# Designing a minibinder against the flagellar protein FliT

Target, FliT from Gammaproteobacteria: MQAQIDSVLQQTEEIAQQVRNNNWPVVEQMTIERQNSLETLFSQPIQEQYVQKIARMAQEIMAKDKAFVNHIEQQKHQALNDYQNMNNHKRANASYQSVANLHQA

Starting binder: MRVVRSADDRALVLEPDEPSGSYTFRRRRPGRVGFIVSPARFGQDDARVDTPDGEVTVRVDDDRVHVEWIPSPDRPGRPLRIFVFVVDD

Predicted structure:
């Protein structure tokens, strides 16, 4: 279980690096891989000794993914101002779906 | 039902042994409530999350967190696991 937690944390850090580099195809692929790793981790009972570590992992993921969303929203906001194009919200929402339900309103 | 808490009391895992049910607890710190429903679907604060393992609704009322679940009709009998934690502001 520790190795799975460490792997997810490493994946999350690598995703954050690619977001800063605007390497969106790699971000998409890495997010899918991280999702698979998370599903493997949560397919088993969680031992008491790992609950706190998993909570920290989840907070890191949510914080990093929120920064990712904010980066996209800033790009979308700038494009909207330039083009007056309301469809930019739909594109940002579509790219966001790989990070679970964050944009479902 | 198995309930496992973190040492710092900021997170818990619910492993229901009934097809549907509910659980209410008090969080000790202010902040947003994050949760993960198996296999790995994230939610935050008042939300409903639907996964192959089940449909989970979380409601946050002041310092109380209410968790409700029902089984997935397509995959009955899969273990449901709900991980709830406080997200620092």

All structures and binding outcomes here are predictions from computer-generated interfaces, not measurements.

## Step 1: L12M + R81Q

Problem: With the starting binder as the parent, the design to beat, what does L12M + R81Q do?

Solution: Predicted affinity is about the same, so the parent stays. Like the arginine, binder Q81 hydrogen-bonds to the backbone of target F42 and Q44, suggesting that a positive charge is dispensable here. It also bonds to the target I46 backbone as binder R2 lets go of it, and its packing shifts from target Q44 and P45 to I46. Binder residue 12 only grazes target V51 in either form.

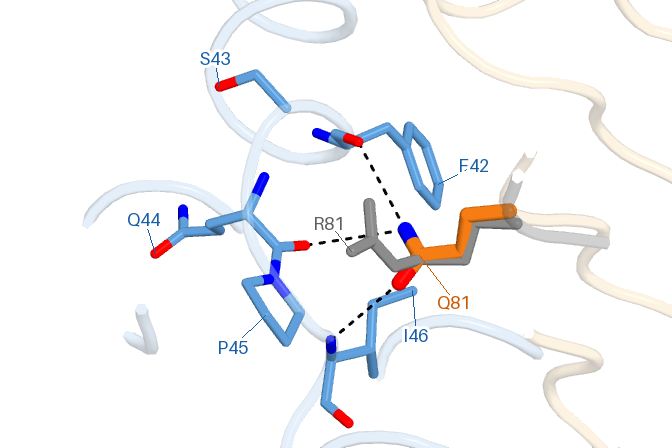
R81Q, with the old side chain gray, the new one orange, and target F42, S43, Q44, P45 and I46 blue. Dashes in these pictures mark polar contacts in a single prediction; the text counts only contacts that most of the models share.

## Step 2: I36L + V87E

Problem: How does the binder fare with two strand substitutions, I36L + V87E?

Solution: It underperforms in silico. Binder L36 keeps the contact with target F42 and adds A58, but E87 gives up the valine's packing against target M62. Binder A40 also loses its backbone hydrogen bond to target Q35. A carboxylate may be a poor partner for methionine, though neither substitution is tested alone.

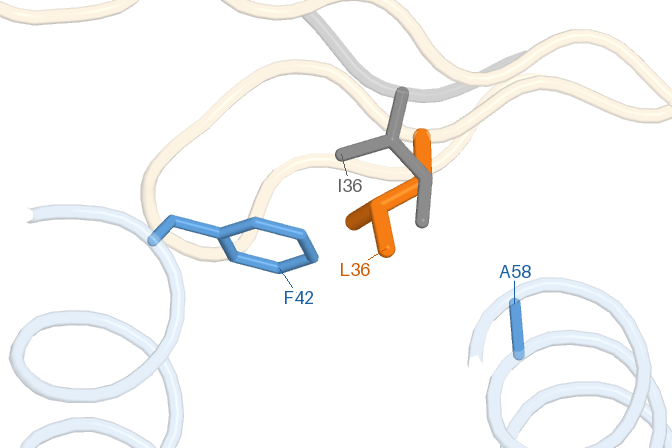
I36L beside target F42 and A58.

## Step 3: A7R + F83Y

Problem: What follows when A7R + F83Y adds a charge to a loop and a hydroxyl to a strand?

Solution: Predicted affinity is lower, and the binder cannot be placed reliably. In the parent, F83 lies against target V51, I54 and A55, while A7 only brushes target Q52. A hydroxyl could be costly to bury in that nonpolar patch, but the arginine may also contribute.

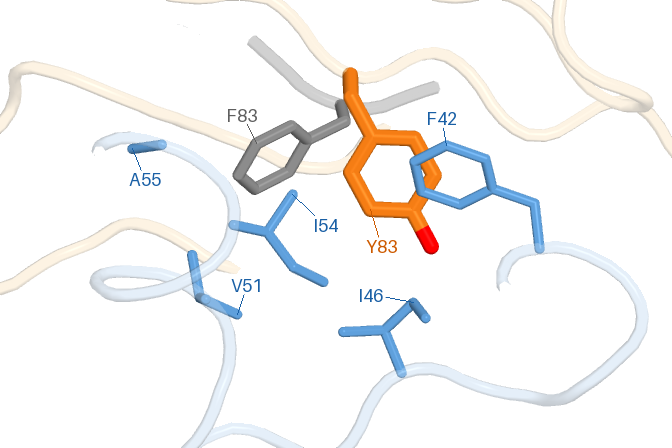
F83Y among target F42, I46, V51, I54 and A55.

## Step 4: S6E + I36L

Problem: Is S6E + I36L expected to help or hurt?

Solution: It is expected to hurt, and the binding arrangement becomes uncertain. The parent's small loop residue S6 fits against target V51 and Q52, where a longer, charged side chain may be awkward. However, I36L, at the contact with target F42, has now appeared in two losing pairs and could share the blame.

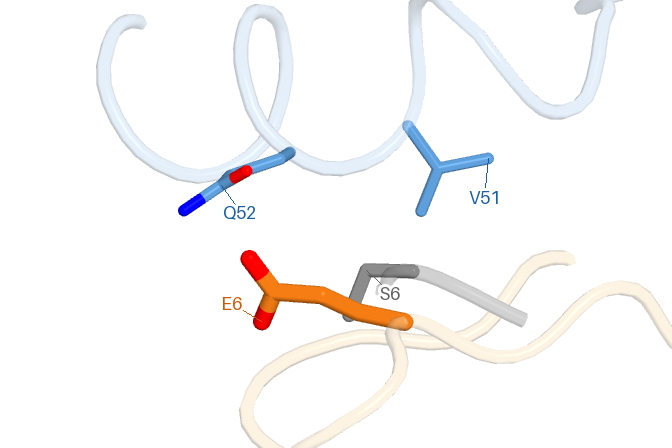
S6E next to target V51 and Q52.

## Step 5: R2S + A11V

Problem: R2S + A11V shortens one side chain and enlarges another. What is the result?

Solution: Predicted affinity is far lower, with no dependable model of the complex. In the parent, R2 hydrogen-bonds to the backbone of target I46, and A11 sits at the fringe of target V51 and A55. Serine may be too short to make that bond, or valine may crowd its surroundings.

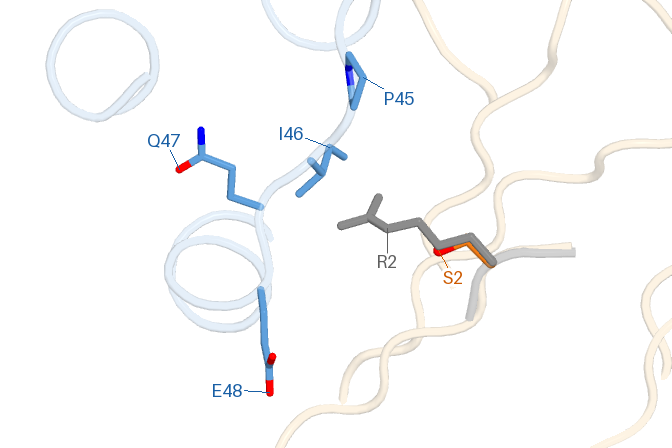
R2S, overlaid on the parent's pose, near target P45, I46, Q47 and E48.

## Step 6: R5K + F83L

Problem: What happens when R5K + F83L swaps one basic residue for another and makes an aromatic position aliphatic?

Solution: The variant outperforms in silico and becomes the parent, carrying both substitutions forward. Binder L83 packs against target F42 and I54, where phenylalanine met V51, I54 and A55. Binder I36 now reaches target A58, and binder F85 reaches target A55. Leucine may let these hydrophobic surfaces settle together, although its effect is not separated from that of K5, which stays peripheral to target E48 and V51.

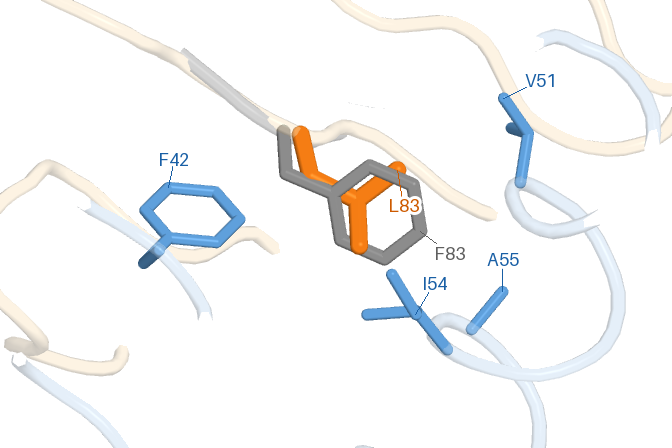
F83L with target F42, V51, I54 and A55.

## Step 7: E15M + P39N

Problem: How does E15M + P39N compare with this new parent?

Solution: It underperforms by a wide margin in silico. Binder P39 rests against target E39, whereas asparagine hardly engages it, and neighbouring binder A40 loses its backbone hydrogen bond to target Q35. Proline's rigidity may hold this loop in shape. Binder residue 15 remains marginal near target I46, but its change could matter too.

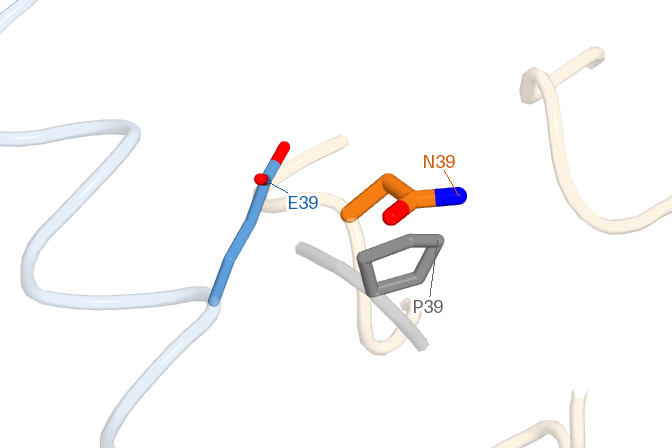
P39N beside target E39.

## Step 8: F85Y + V86A

Problem: What comes of changing two strand neighbours with F85Y + V86A?

Solution: Predicted affinity is essentially unchanged, and the parent is kept. Binder Y85 retains the ring's packing against target A55, A58 and Q59, though not M62. Binder residue 86 only skims target Q59 either way. The site appears to accept more than one kind of aromatic ring.

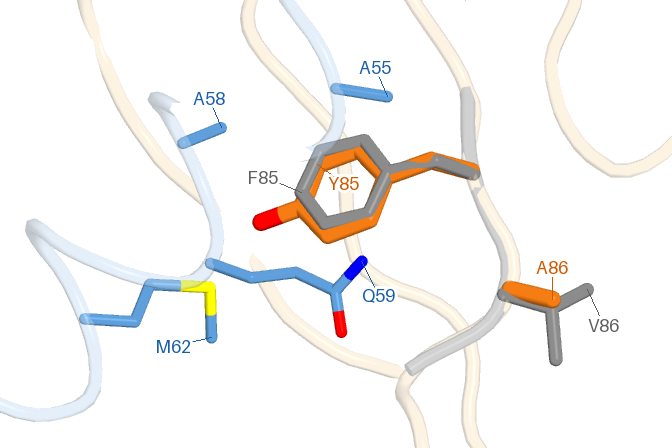
F85Y + V86A with target A55, A58, Q59 and M62.

## Step 9: K5H + V37W

Problem: K5H + V37W introduces two aromatic side chains. Which way does the prediction move?

Solution: Predicted affinity is lower. Binder residue 5 stays at the edge of target E48 and V51, and residue 37 has no consistent target contact before or after. The effect may be indirect: among several shifts, binder I36 loses target A58, and binder A40 loses target E39.

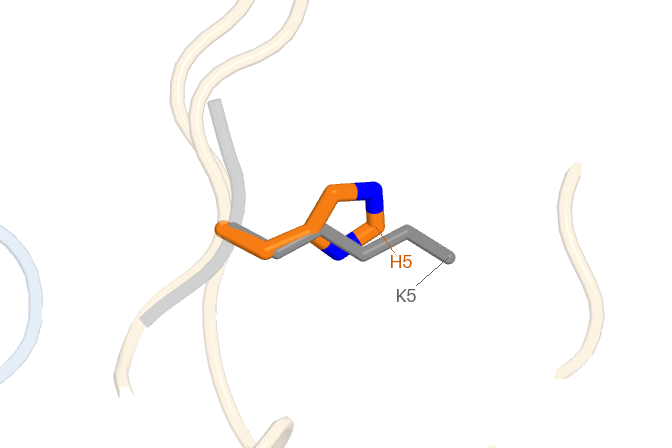
K5H, with no target residue close enough to draw.

## Step 10: S6F + R81L

Problem: What if S6F + R81L makes two polar positions hydrophobic?

Solution: This is expected to hurt greatly, and no clear binding mode emerges. Leucine's side chain cannot replace the hydrogen bonds from binder R81 to the backbone of target F42 and Q44. Phenylalanine may also be too bulky where binder S6 meets target V51 and Q52.

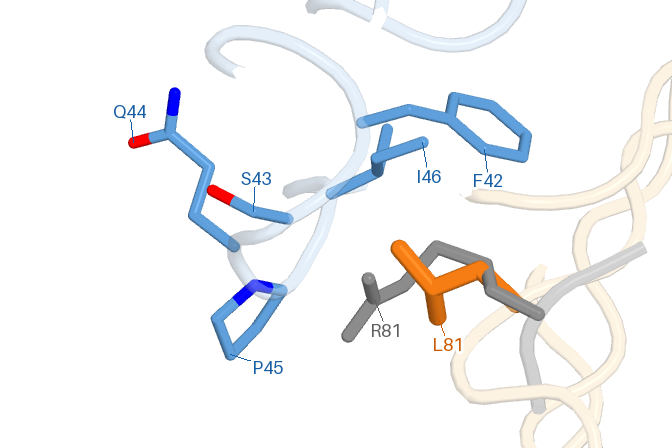
R81L, overlaid on the parent's pose, with target F42, S43, Q44, P45 and I46.

## Step 11: F42Y + L83N

Problem: What if F42Y + L83N makes two hydrophobic binder positions more polar?

Solution: Predicted affinity falls sharply, and the binder's placement is unresolved. In the parent, F42 nestles among target L38, A58, I61 and M62, while L83 meets target F42 and I54. These nonpolar side chains probably offer a hydroxyl or amide little in return for the water it must shed.

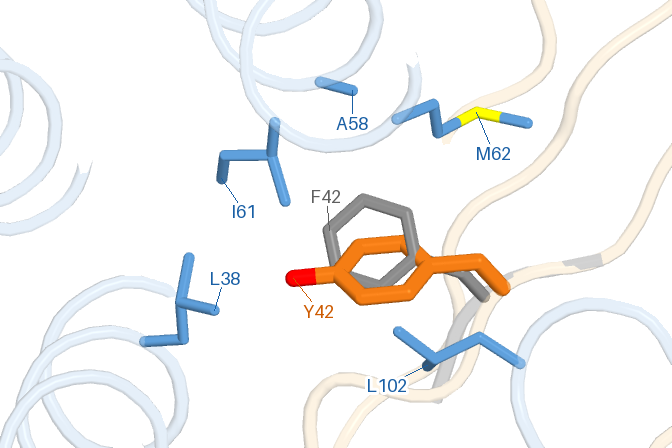
Binder F42Y among target L38, A58, I61, M62 and L102.

## Step 12: R81N + D88S

Problem: How does R81N + D88S, which removes two opposite charges, perform?

Solution: It strongly underperforms in silico. Binder N81 still hydrogen-bonds to the backbone of target F42 and Q44 and packs against I46, losing only the packing against Q44. Binder S88 drops a faint contact with target Q59. These modest changes do not explain so large a decline.

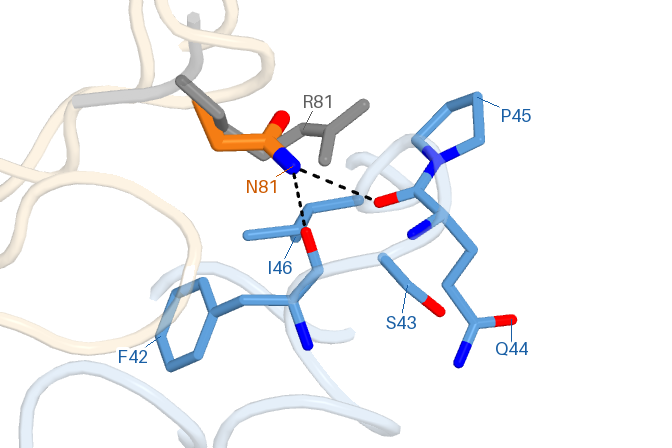
R81N alongside target F42, S43, Q44, P45 and I46.

## Step 13: V37L + F42E

Problem: What should we expect from V37L + F42E in the binder?

Solution: Predicted affinity is much lower. Binder E42 gives up the ring's contacts with target L38, A58, I61 and M62 and brings a negative charge near target D65. Lost packing and repulsion are plausible causes, though binder L37, which just brushes target F42, changes at the same time.

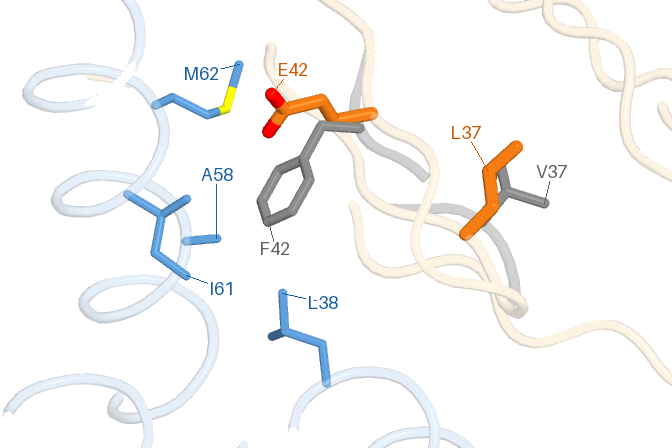
Binder V37L + F42E with target L38, A58, I61 and M62.

## Step 14: K5N + E15R

Problem: K5N + E15R rearranges charge on the first two strands. What is the effect?

Solution: The pair is expected to hurt. Binder N5 is as peripheral as the lysine, and R15 loses the glutamate's light touch on target P45 and I46. Binder R2 no longer bonds to target I46, nor does R81 pack against target Q44, so the fit along this target loop may be disturbed.

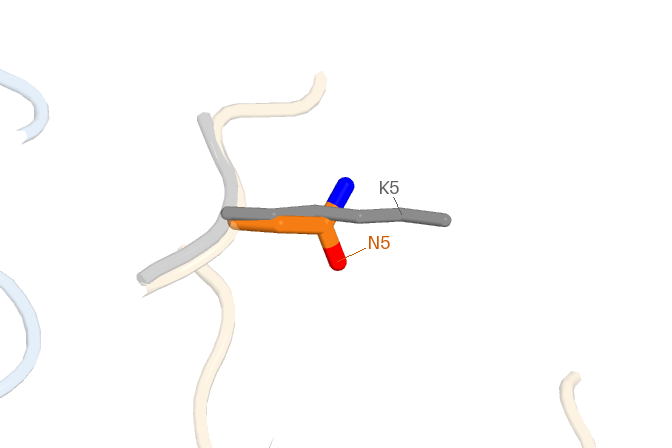
K5N, with no target residue near enough to show.

## Step 15: S6Q + L83R

Problem: How do the longer side chains of S6Q + L83R fare?

Solution: They underperform badly in silico, and the binder docks differently. Binder Q6 leaves target V51 and Q52 for P45 and the I46 backbone. Binder R83 packs against target F42 and bonds to its backbone, but loses I54. The new hydrogen bonds apparently do not make up for the original fit.

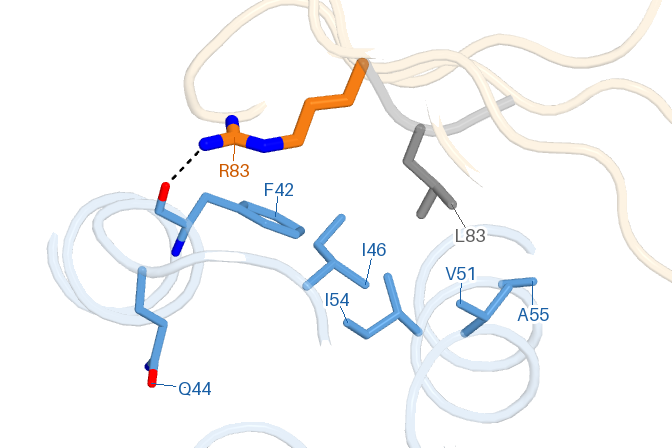
L83R with target F42, Q44, I46, V51, I54 and A55.

## Step 16: D8E + V37F

Problem: D8E + V37F enlarges two side chains without changing charge. Does it matter?

Solution: Predicted affinity is far lower. Binder D8 hydrogen-bonds to and packs against target Q52, whereas E8 finds no lasting partner, suggesting that length matters in this loop. Binder F37 makes no regular target contact, yet binder I36 and A40 lose the same packing as with V37W, so bulk at position 37 may contribute.

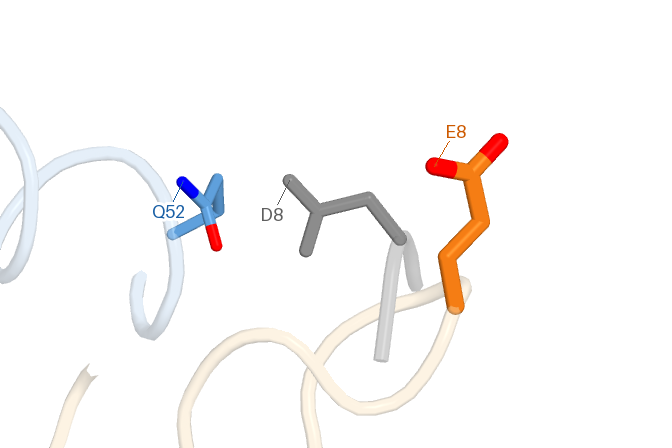
D8E beside target Q52.

## Step 17: P16V + F85W

Problem: What happens when P16V + F85W removes a proline and enlarges a ring?

Solution: Predicted affinity is higher, and both substitutions pass into the new parent. Binder W85 covers target A55, A58, Q59 and M62, just as phenylalanine does, perhaps more fully. Binder residue 16 stays out of steady contact, but valine may suit its strand better than proline. The gain comes even though binder R2 loses its bond to target I46.

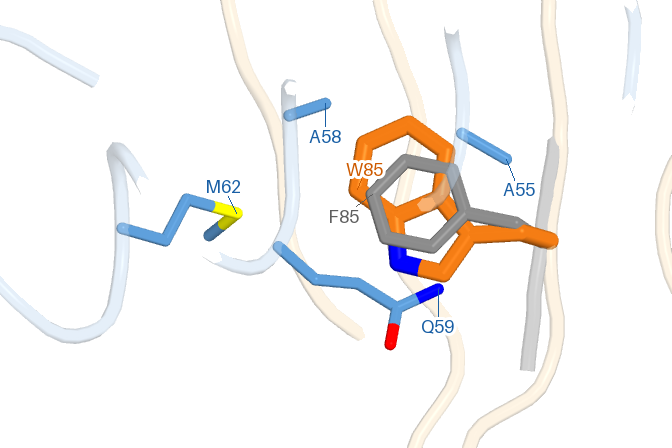
F85W against target A55, A58, Q59 and M62.

## Step 18: L12T + L83F

Problem: What does L12T + L83F, which restores the original residue at 83, do to this parent?

Solution: It is expected to hurt severely, and the modelled complex is no longer trustworthy. Phenylalanine replaces the leucine that meets target F42 and I54, and may be crowded beside binder W85. Alternatively, T12 may unsettle the binder itself, since L12 scarcely reaches target V51.

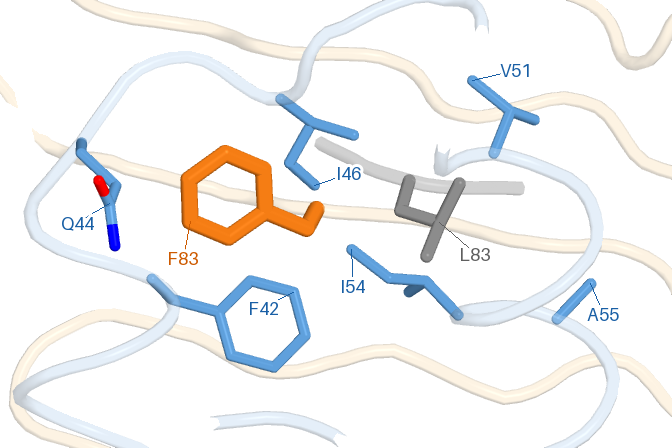
L83F with target F42, Q44, I46, V51, I54 and A55.

## The design and its lessons

The best design comes from step 17. It carries R5K + P16V + F83L + F85W, and has a confidently modelled interface and far higher predicted affinity than the start.

Final binder: MRVVKSADDRALVLEVDEPSGSYTFRRRRPGRVGFIVSPARFGQDDARVDTPDGEVTVRVDDDRVHVEWIPSPDRPGRPLRILVWVVDD

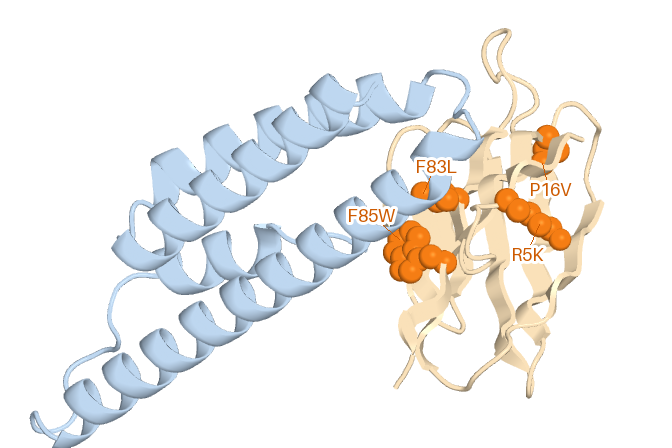
The final complex, with the target pale blue, the binder pale orange, and side chains that differ from the start as orange spheres.

The predictions favor hydrophobic side chains against FliT's helices, although paired substitutions make each individual preference an inference. Binder position 42 suits phenylalanine, against target L38, A58, I61 and M62. Position 83 suits leucine, against target F42 and I54. Position 85 suits an aromatic ring, tryptophan in the best design, over target A55, A58, Q59 and M62. Binder V4, V13 and I36 extend this surface.

Around that core, the predictions favor keeping the binder's small S6 and short, acidic D8 near target Q52, and P39 in the loop that meets target Q35 and E39. Binder position 81 suits a long hydrogen-bond donor, arginine or glutamine, facing the backbone of target F42 and Q44. The predictions argue against polar or charged groups at binder positions 42 and 83, larger residues at 6 and 37, and, more tentatively, an acid at 87.